# Binder changes at the interface with TsaE

The target is the tRNA threonylcarbamoyladenosine biosynthesis protein TsaE from the Terrabacteria group.

Target sequence: MADFFITRSPEETVRAGELLASLLEPGDVVALTGDLGAGKTHLVQGVARGLGVQEPVSSPTFNLLVVHPGRVPLCHFDLYRLEHSAELDDIGFAEMLESGGVSMIEWGDKFPEELPSDHLAVIIRVGEGDERTFEVLAGGPRSTQMASGWLAACEKAGFR

Starting minibinder: MDVLEFVYLVLQRLLEKDPKRTRRIRKIYVFIDSGDEEDIEFAEYLVNLAKERGWYLYIYVRR

Predicted structure:
Amino acid sequence: MADFFITRSPEETVRAGELLASLLEPGDVVALTGDLGAGKTHLVQGVARGLGVQEPVSSPTFNLLVVHPGRVPLCHFDLYRLEHSAELDDIGFAEMLESGGVSMIEWGDKFPEELPSDHLAVIIRVGEGDERTFEVLAGGPRSTQMASGWLAACEKAGFR
Amino acid sequence: MDVLEFVYLVLQRLLEKDPKRTRRIRKIYVFIDSGDEEDIEFAEYLVNLAKERGWYLYIYVRR
């Protein structure tokens, strides 16, 4: 079984996020890695739509963290501007992850030691044109269940 | 869980981990689907609760 899926448009990336949303449960953490413009925010927009978030979703690059109301509170982080892991304490990062929402973390590989051991890591690679490859990595039992369900749903949707 | 209930739990956990309030929480931004007077009153309670503890909570009401 492949540990990745491929999208060929922003709309497919949003759809992949919607598929992930149906699997998310309170406490889940998803860390996103990829260059600027790779599709991290499109994936989050799909997750937000799937959770029933109705306001527009954009990356909180300057605010660092925004919480959206959905089926479960969606904590959307962007760690791009942070230089030191100590700055995570200033935004209550650990407490946000522990309080029963779901967390989507753009640039989540920046401070890997600050992530729970059981989290889903997604690495987005830019291919030719609009092609994007999503490598999916699990850190423990819950993220393994999430990864397996998501990869199966993406395969069924034709994202290969 | 309601997003305001979530914020309340976050604030409680911040106090539990730093009971003397030695850490400085800069900003927490939250959207709510307001129109409900009870939600607005609870949001105001949470803003004041955060301020009393030296924390900054910003709540955006969806239009």

All structures and binding effects described here are computed, not measured.

## 1. I25A and V30P

Binder loop residue I25 grazes target D90, and V30, in the first strand, packs against target V67. Carrying both changes, the binder is predicted to bind worse than the starting design. A25 still grazes D90, while P30 nearly loses V67. Proline may disrupt the strand, although the changes are not separated.

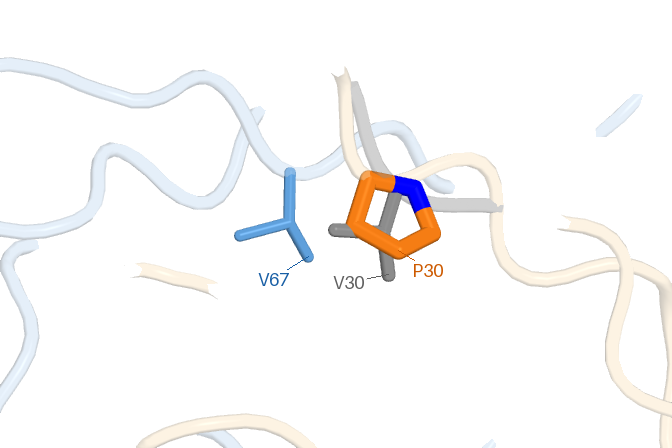
V30P beside target V67, with the old side chain gray, the new one orange and target residues blue. The close-ups each come from a single predicted structure, whose polar contacts are dashed; only those that persist from model to model count as bonds in the text.

## 2. Y29E

Strand residue Y29 contacts target N63 and V66 and forms a backbone hydrogen bond with V67. In the Y29E variant, predicted recognition of the target is better, making it the running best. E29 gives up V66 but keeps the backbone pairing and adds a hydrogen bond to N63, which plausibly explains the gain.

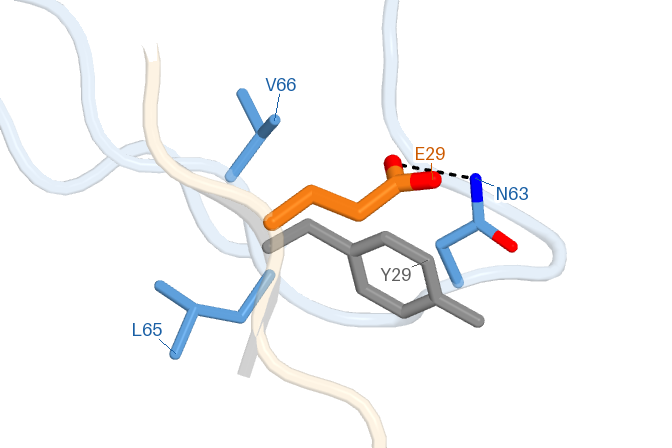
Y29E with target N63, L65 and V66.

## 3. F31I

Strand residue F31 lies against target E55, V66, H68 and P69 and pairs with the V67 backbone. The F31I variant is predicted to bind about as well as the running best and is not kept. I31 retains all but H68, suggesting that the ring is dispensable.

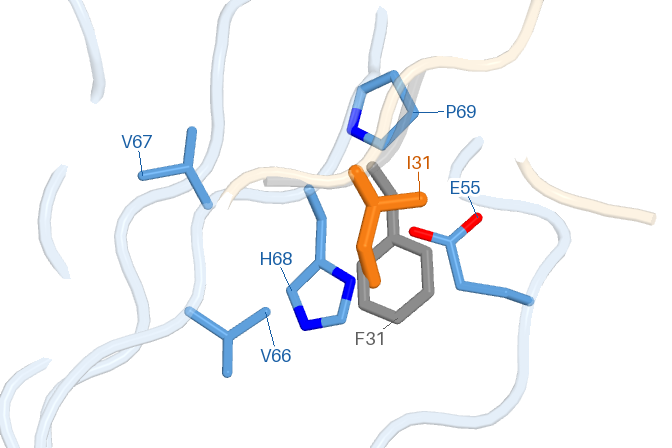
F31I with target E55, V66, V67, H68 and P69.

## 4. F6Y and D33E

F6, in the first helix, sits among target V67, P73, C75, M96 and S99 to G101, while loop residue D33 touches target P69. With both changes, predicted binding is impaired relative to the running best. Y6 hydrogen-bonds to the M96 backbone but loses G100, and E33 keeps P69. A hydroxyl may suit this largely nonpolar pocket poorly, but D33E could also contribute.

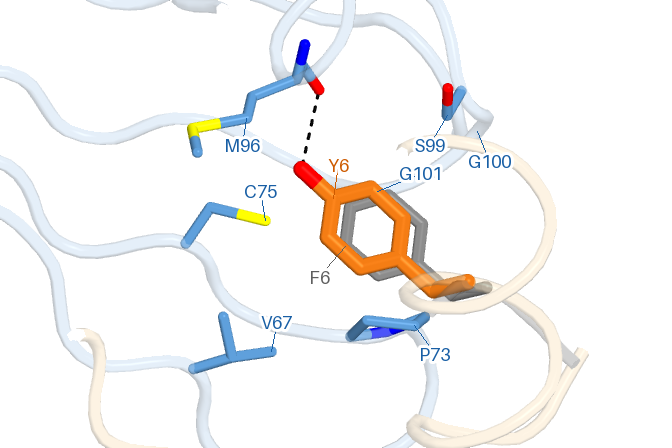
F6Y with target V67, P73, C75, M96 and S99 to G101.

## 5. F6M

This candidate puts methionine in the target pocket occupied by F6. Predicted recognition is poorer. M6 loses target M96, G100 and G101, and the binder's K17 loses its salt bridge to target E98. A flexible chain probably fills the pocket less well than a flat ring.

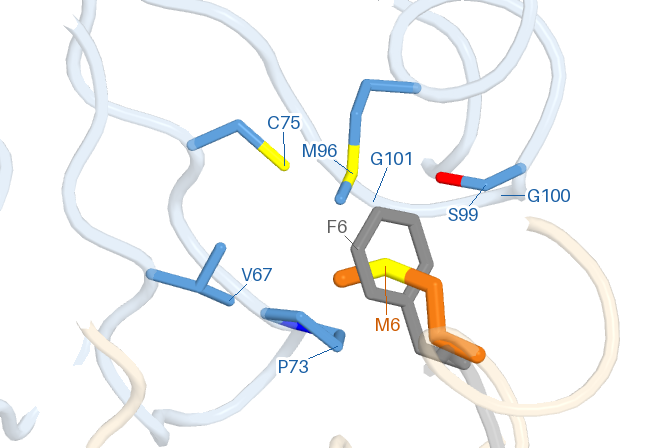
F6M with target V67, P73, C75, M96 and S99 to G101.

## 6. R26V

Loop residue R26 rests against target D90. The R26V variant is expected to bind worse than the running best. Valine hardly reaches D90, and the loss of length and positive charge beside an acidic residue is the likely cost.

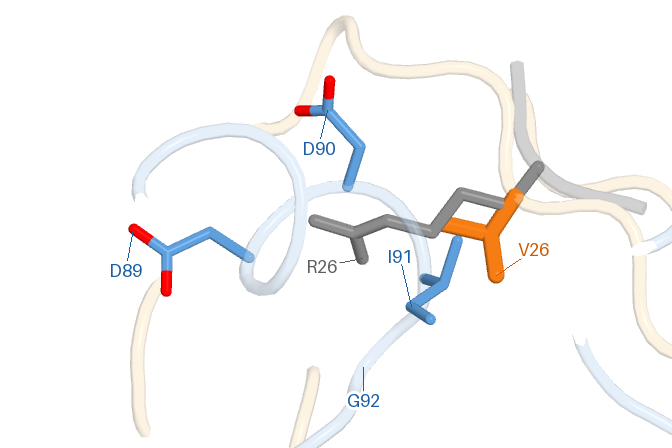
R26V with target D89, D90, I91 and G92.

## 7. R24E

R24, in the same loop, makes only marginal contact with target D90. Carrying R24E, the binder is impaired in predicted binding. The contact remains marginal, so the cause may be longer-range repulsion between glutamate and the acidic target surface.

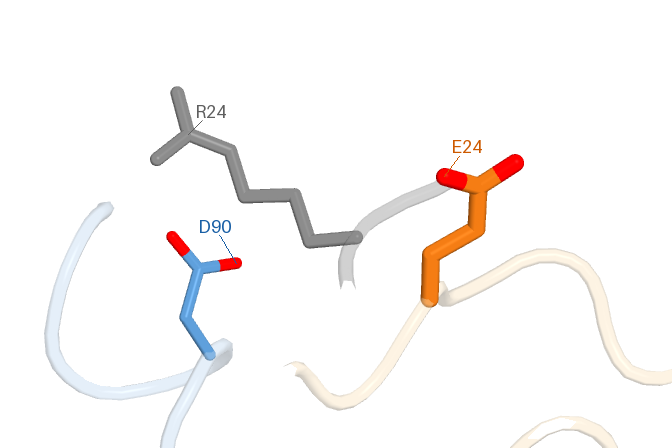
R24E with target D90.

## 8. K17Y

Helix residue K17 forms salt bridges with target E95 and E98. In the K17Y variant, computed recognition is far poorer. Tyrosine only brushes these glutamates, and the binder's R13 no longer packs against E98. The acidic pair appears to need a positive partner here.

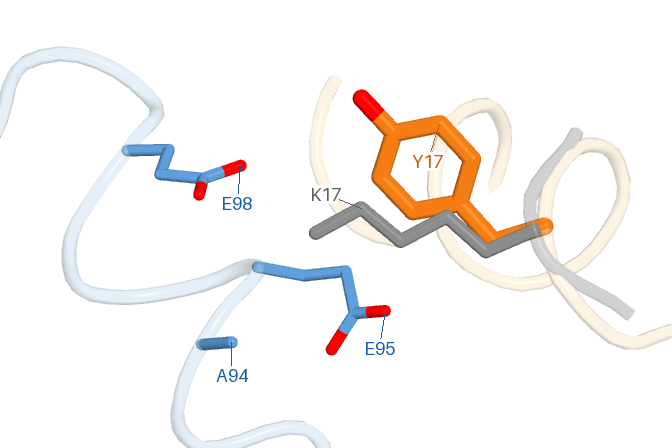
K17Y with target A94, E95 and E98.

## 9. V3W and V10R

In the first helix, V3 contacts target V67 and P69, and V10 contacts target M96. The double variant is predicted to bind far worse. It has no reliable modelled placement, so new contacts cannot be assigned. Either larger side chain might crowd the nonpolar interface.

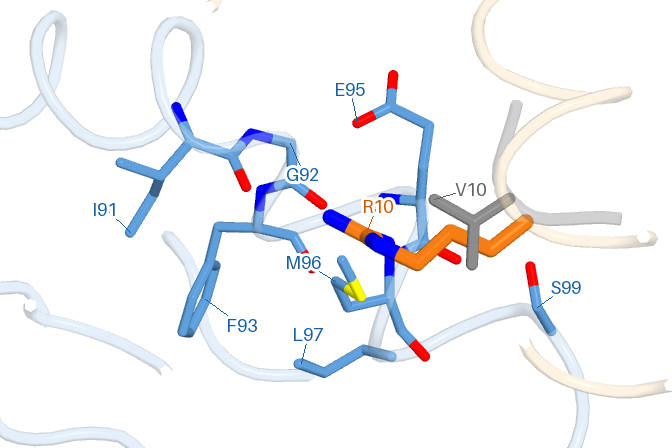
V10R laid onto the earlier design's pose, with target I91 to F93, E95 to L97 and S99.

## 10. V30L

This candidate replaces V30, which packs against target V67, with leucine. Predicted binding is impaired relative to the running best. L30 still touches V67, so the contacts do not explain the loss. Valine's β-branched shape may support the strand better than leucine or proline.

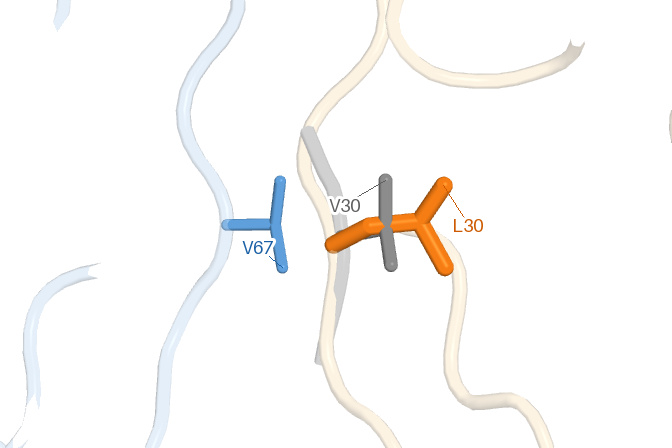
V30L with target V67.

## 11. R26K and R62E

Binder loop residues R26 and R62 touch target D90 and E55, respectively. With both changes, predicted recognition is intact, and the running best stays as it is. K26 forms a salt bridge and a backbone hydrogen bond with D90, while E62 remains against E55. Both changes may be tolerated, or their effects may cancel.

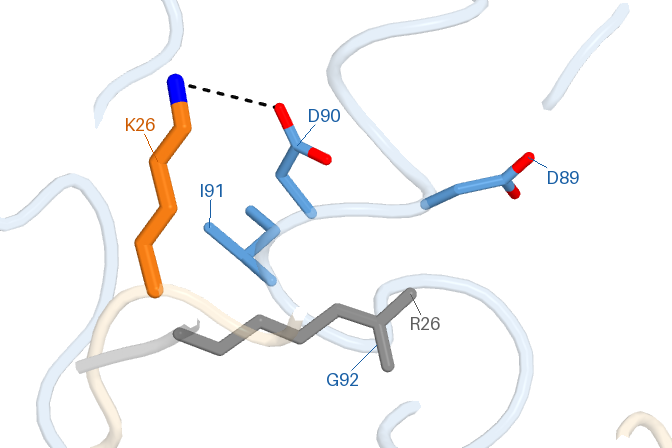
R26K with target D89, D90, I91 and G92.

## 12. R13L and V30H

Helix residue R13 touches target E95, forms a salt bridge with E98 and hydrogen-bonds to S99 and the E98 backbone. V30 lies against target V67. This variant is predicted to bind far worse, and its position on the target is uncertain. Leucine cannot reproduce arginine's polar bonds, and histidine may fit the strand poorly, so either could be responsible.

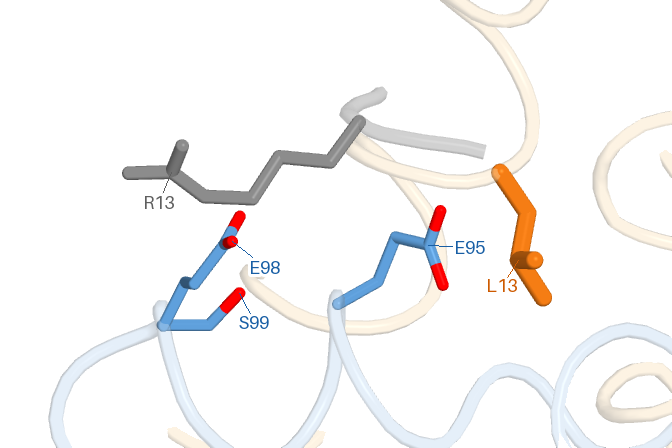
R13L laid onto the earlier design's pose, with target E95, E98 and S99.

## 13. V10Q and R62H

Helix residue V10 contacts target M96, and loop residue R62 contacts target E55. Carrying both changes, the binder is severely impaired in predicted binding and has no dependable modelled orientation. As in candidate 9, a polar residue at position 10 may disturb nonpolar packing, but neither candidate isolates that effect.

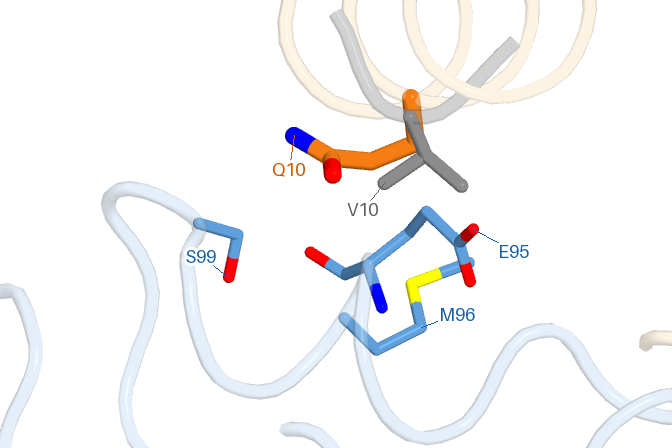
V10Q with target E95, M96 and S99.

## 14. K17R and F31I

K17 pairs with target E95 and E98, while F31 covers target E55, V66, H68 and P69. Predicted recognition is better in this variant, which becomes the running best. R17 keeps both salt bridges, I31 loses H68, and the binder's R62 gains a salt bridge to E55. Because F31I alone is neutral, the gain probably involves K17R, whose broader charged group may span the glutamates better.

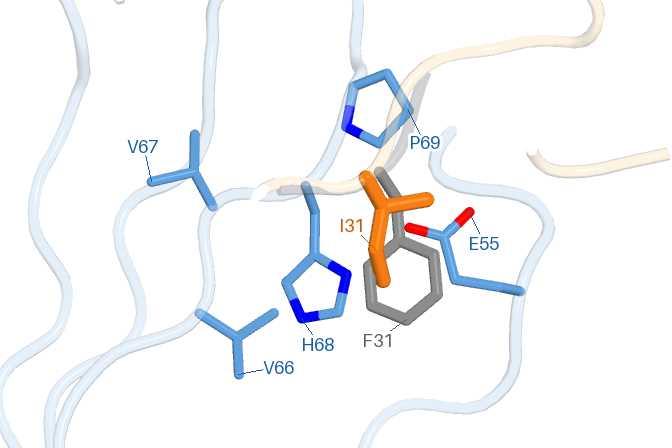
F31I with target E55, V66, V67, H68 and P69.

## 15. R26L

In the running best, R26 packs against target D90 and shares a backbone hydrogen bond with it. The R26L variant is expected to bind far worse. Leucine contacts target I91 instead, and the binder's R23 loses a salt bridge to target E95. Together with R26V, this suggests that a nonpolar side chain cannot hold the loop against D90.

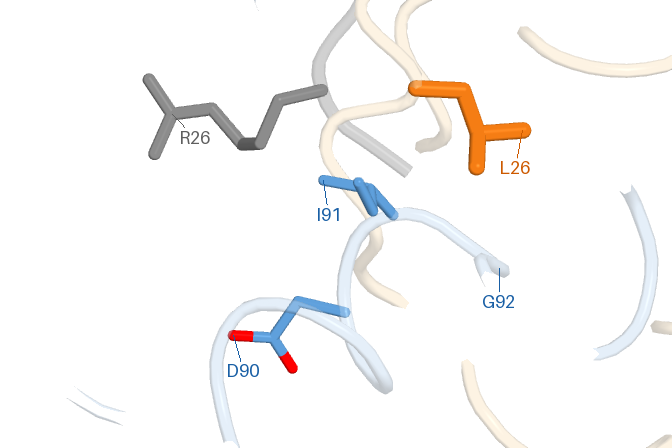
R26L with target D90, I91 and G92.

## 16. L14F and K27E

Helix residue L14 contacts target E95, and loop residue K27 lightly touches target N63, D90 and I91. With both changes, predicted binding is greatly impaired. F14 adds target G92, E27 only grazes N63, and the binder's R13 loses its hydrogen bond to the target's E98 backbone. Added bulk or negative charge near D90 could be the cause.

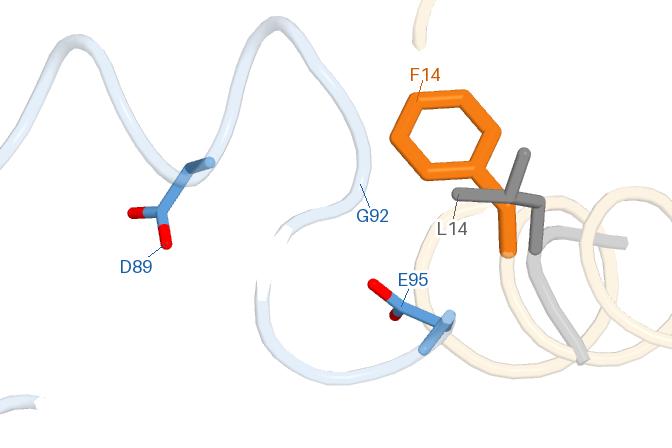
L14F with target D89, G92 and E95.

## 17. K27A

Here K27, at the fringe of target N63, D90 and I91, becomes alanine. Computed recognition is poorer. A27 only skims N63, and salt bridges rearrange, with the binder's R17 losing target E98 and R13 gaining it. Lysine's charge may help organize this region despite its faint contacts.

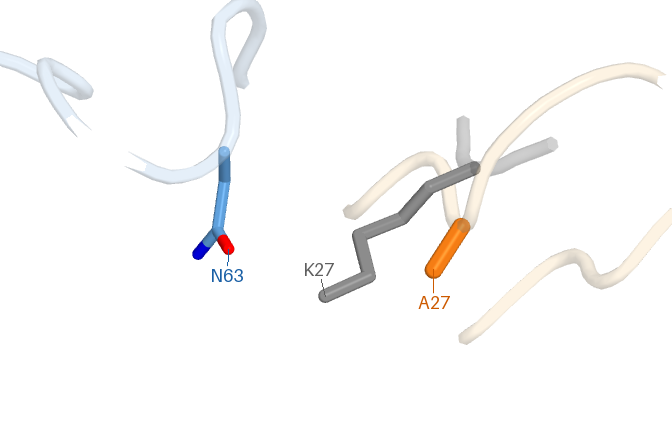
K27A with target N63.

## 18. V7M and L15I

Neither V7 nor L15, both in the first helix, contacts the target consistently. The double variant is predicted to bind better and becomes the running best. M7 reaches target M96, while I15 still has no stable target contact. The added nonpolar packing is a plausible reason, although an indirect effect of L15I is not excluded.

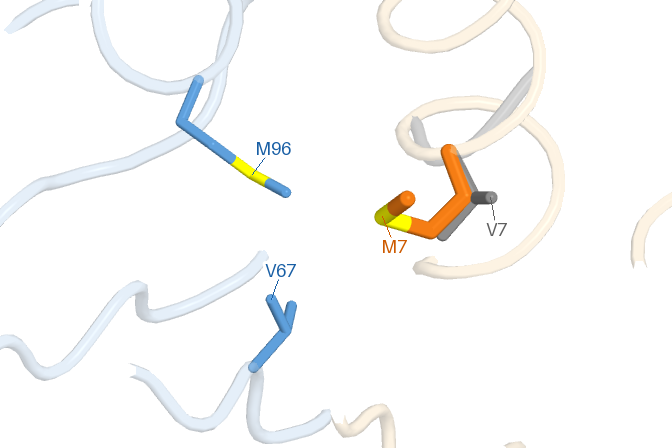
V7M with target V67 and M96.

## 19. M7W and R23H

M7 packs against target M96, and loop residue R23 forms a salt bridge with target E95 and a hydrogen bond to the D89 backbone. Carrying both changes, the binder is predicted to be strongly impaired. W7 adds target L65 and V67, but H23 loses its contacts and the binder's I28 loses M96. Crowding by tryptophan, loss of arginine, or both may outweigh the extra packing.

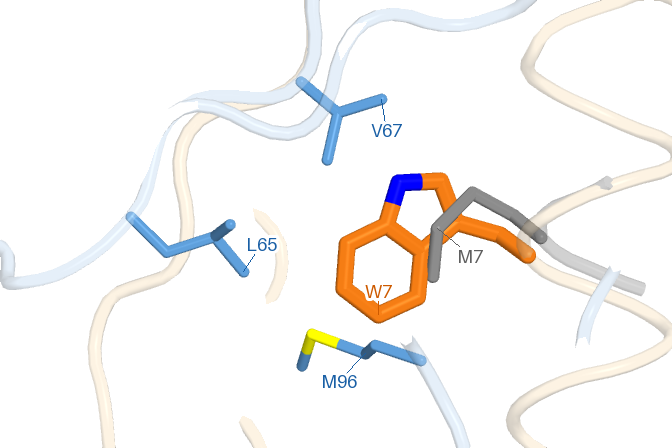
M7W with target L65, V67 and M96.

## Final design and target preferences

The overall best is candidate 18, which carries V7M, L15I, K17R, Y29E and F31I. It is predicted to bind far better than the starting design, with a confidently modelled interface.

Final sequence: MDVLEFMYLVLQRLIERDPKRTRRIRKIEVIIDSGDEEDIEFAEYLVNLAKERGWYLYIYVRR

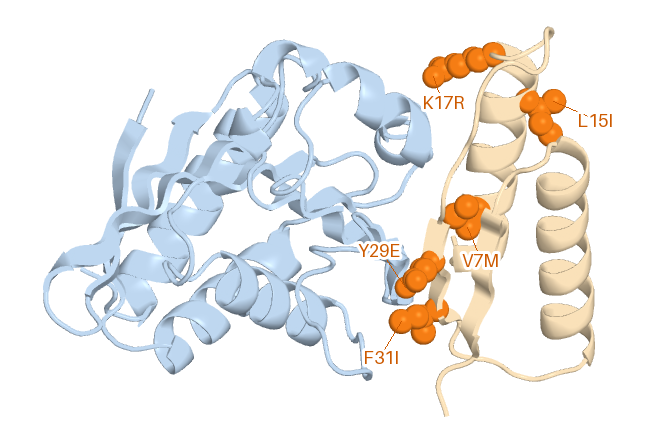
The final complex, with the target pale blue, the binder pale orange and side chains that differ from the start as orange spheres.

The predictions favor a nonpolar helix face over target V67, P73, C75 and M96, with phenylalanine at binder position 6. Small hydrophobic residues at 3 and 10 and methionine at 7 are also favored, although that evidence comes from paired changes.

The binder strand pairs with the backbone of target V67. Here the predictions favor glutamate at 29 to hydrogen-bond with target N63, valine at 30, and either phenylalanine or isoleucine at 31.

The acidic target surface of D89, D90, E95 and E98 appears to call for positive side chains, most clearly at binder positions 17 and 26, with support from 24, 27 and probably 13 and 23. The predictions argue against removing or reversing these charges, even where direct contact is faint, and against proline in the strand or tryptophan on the helix face.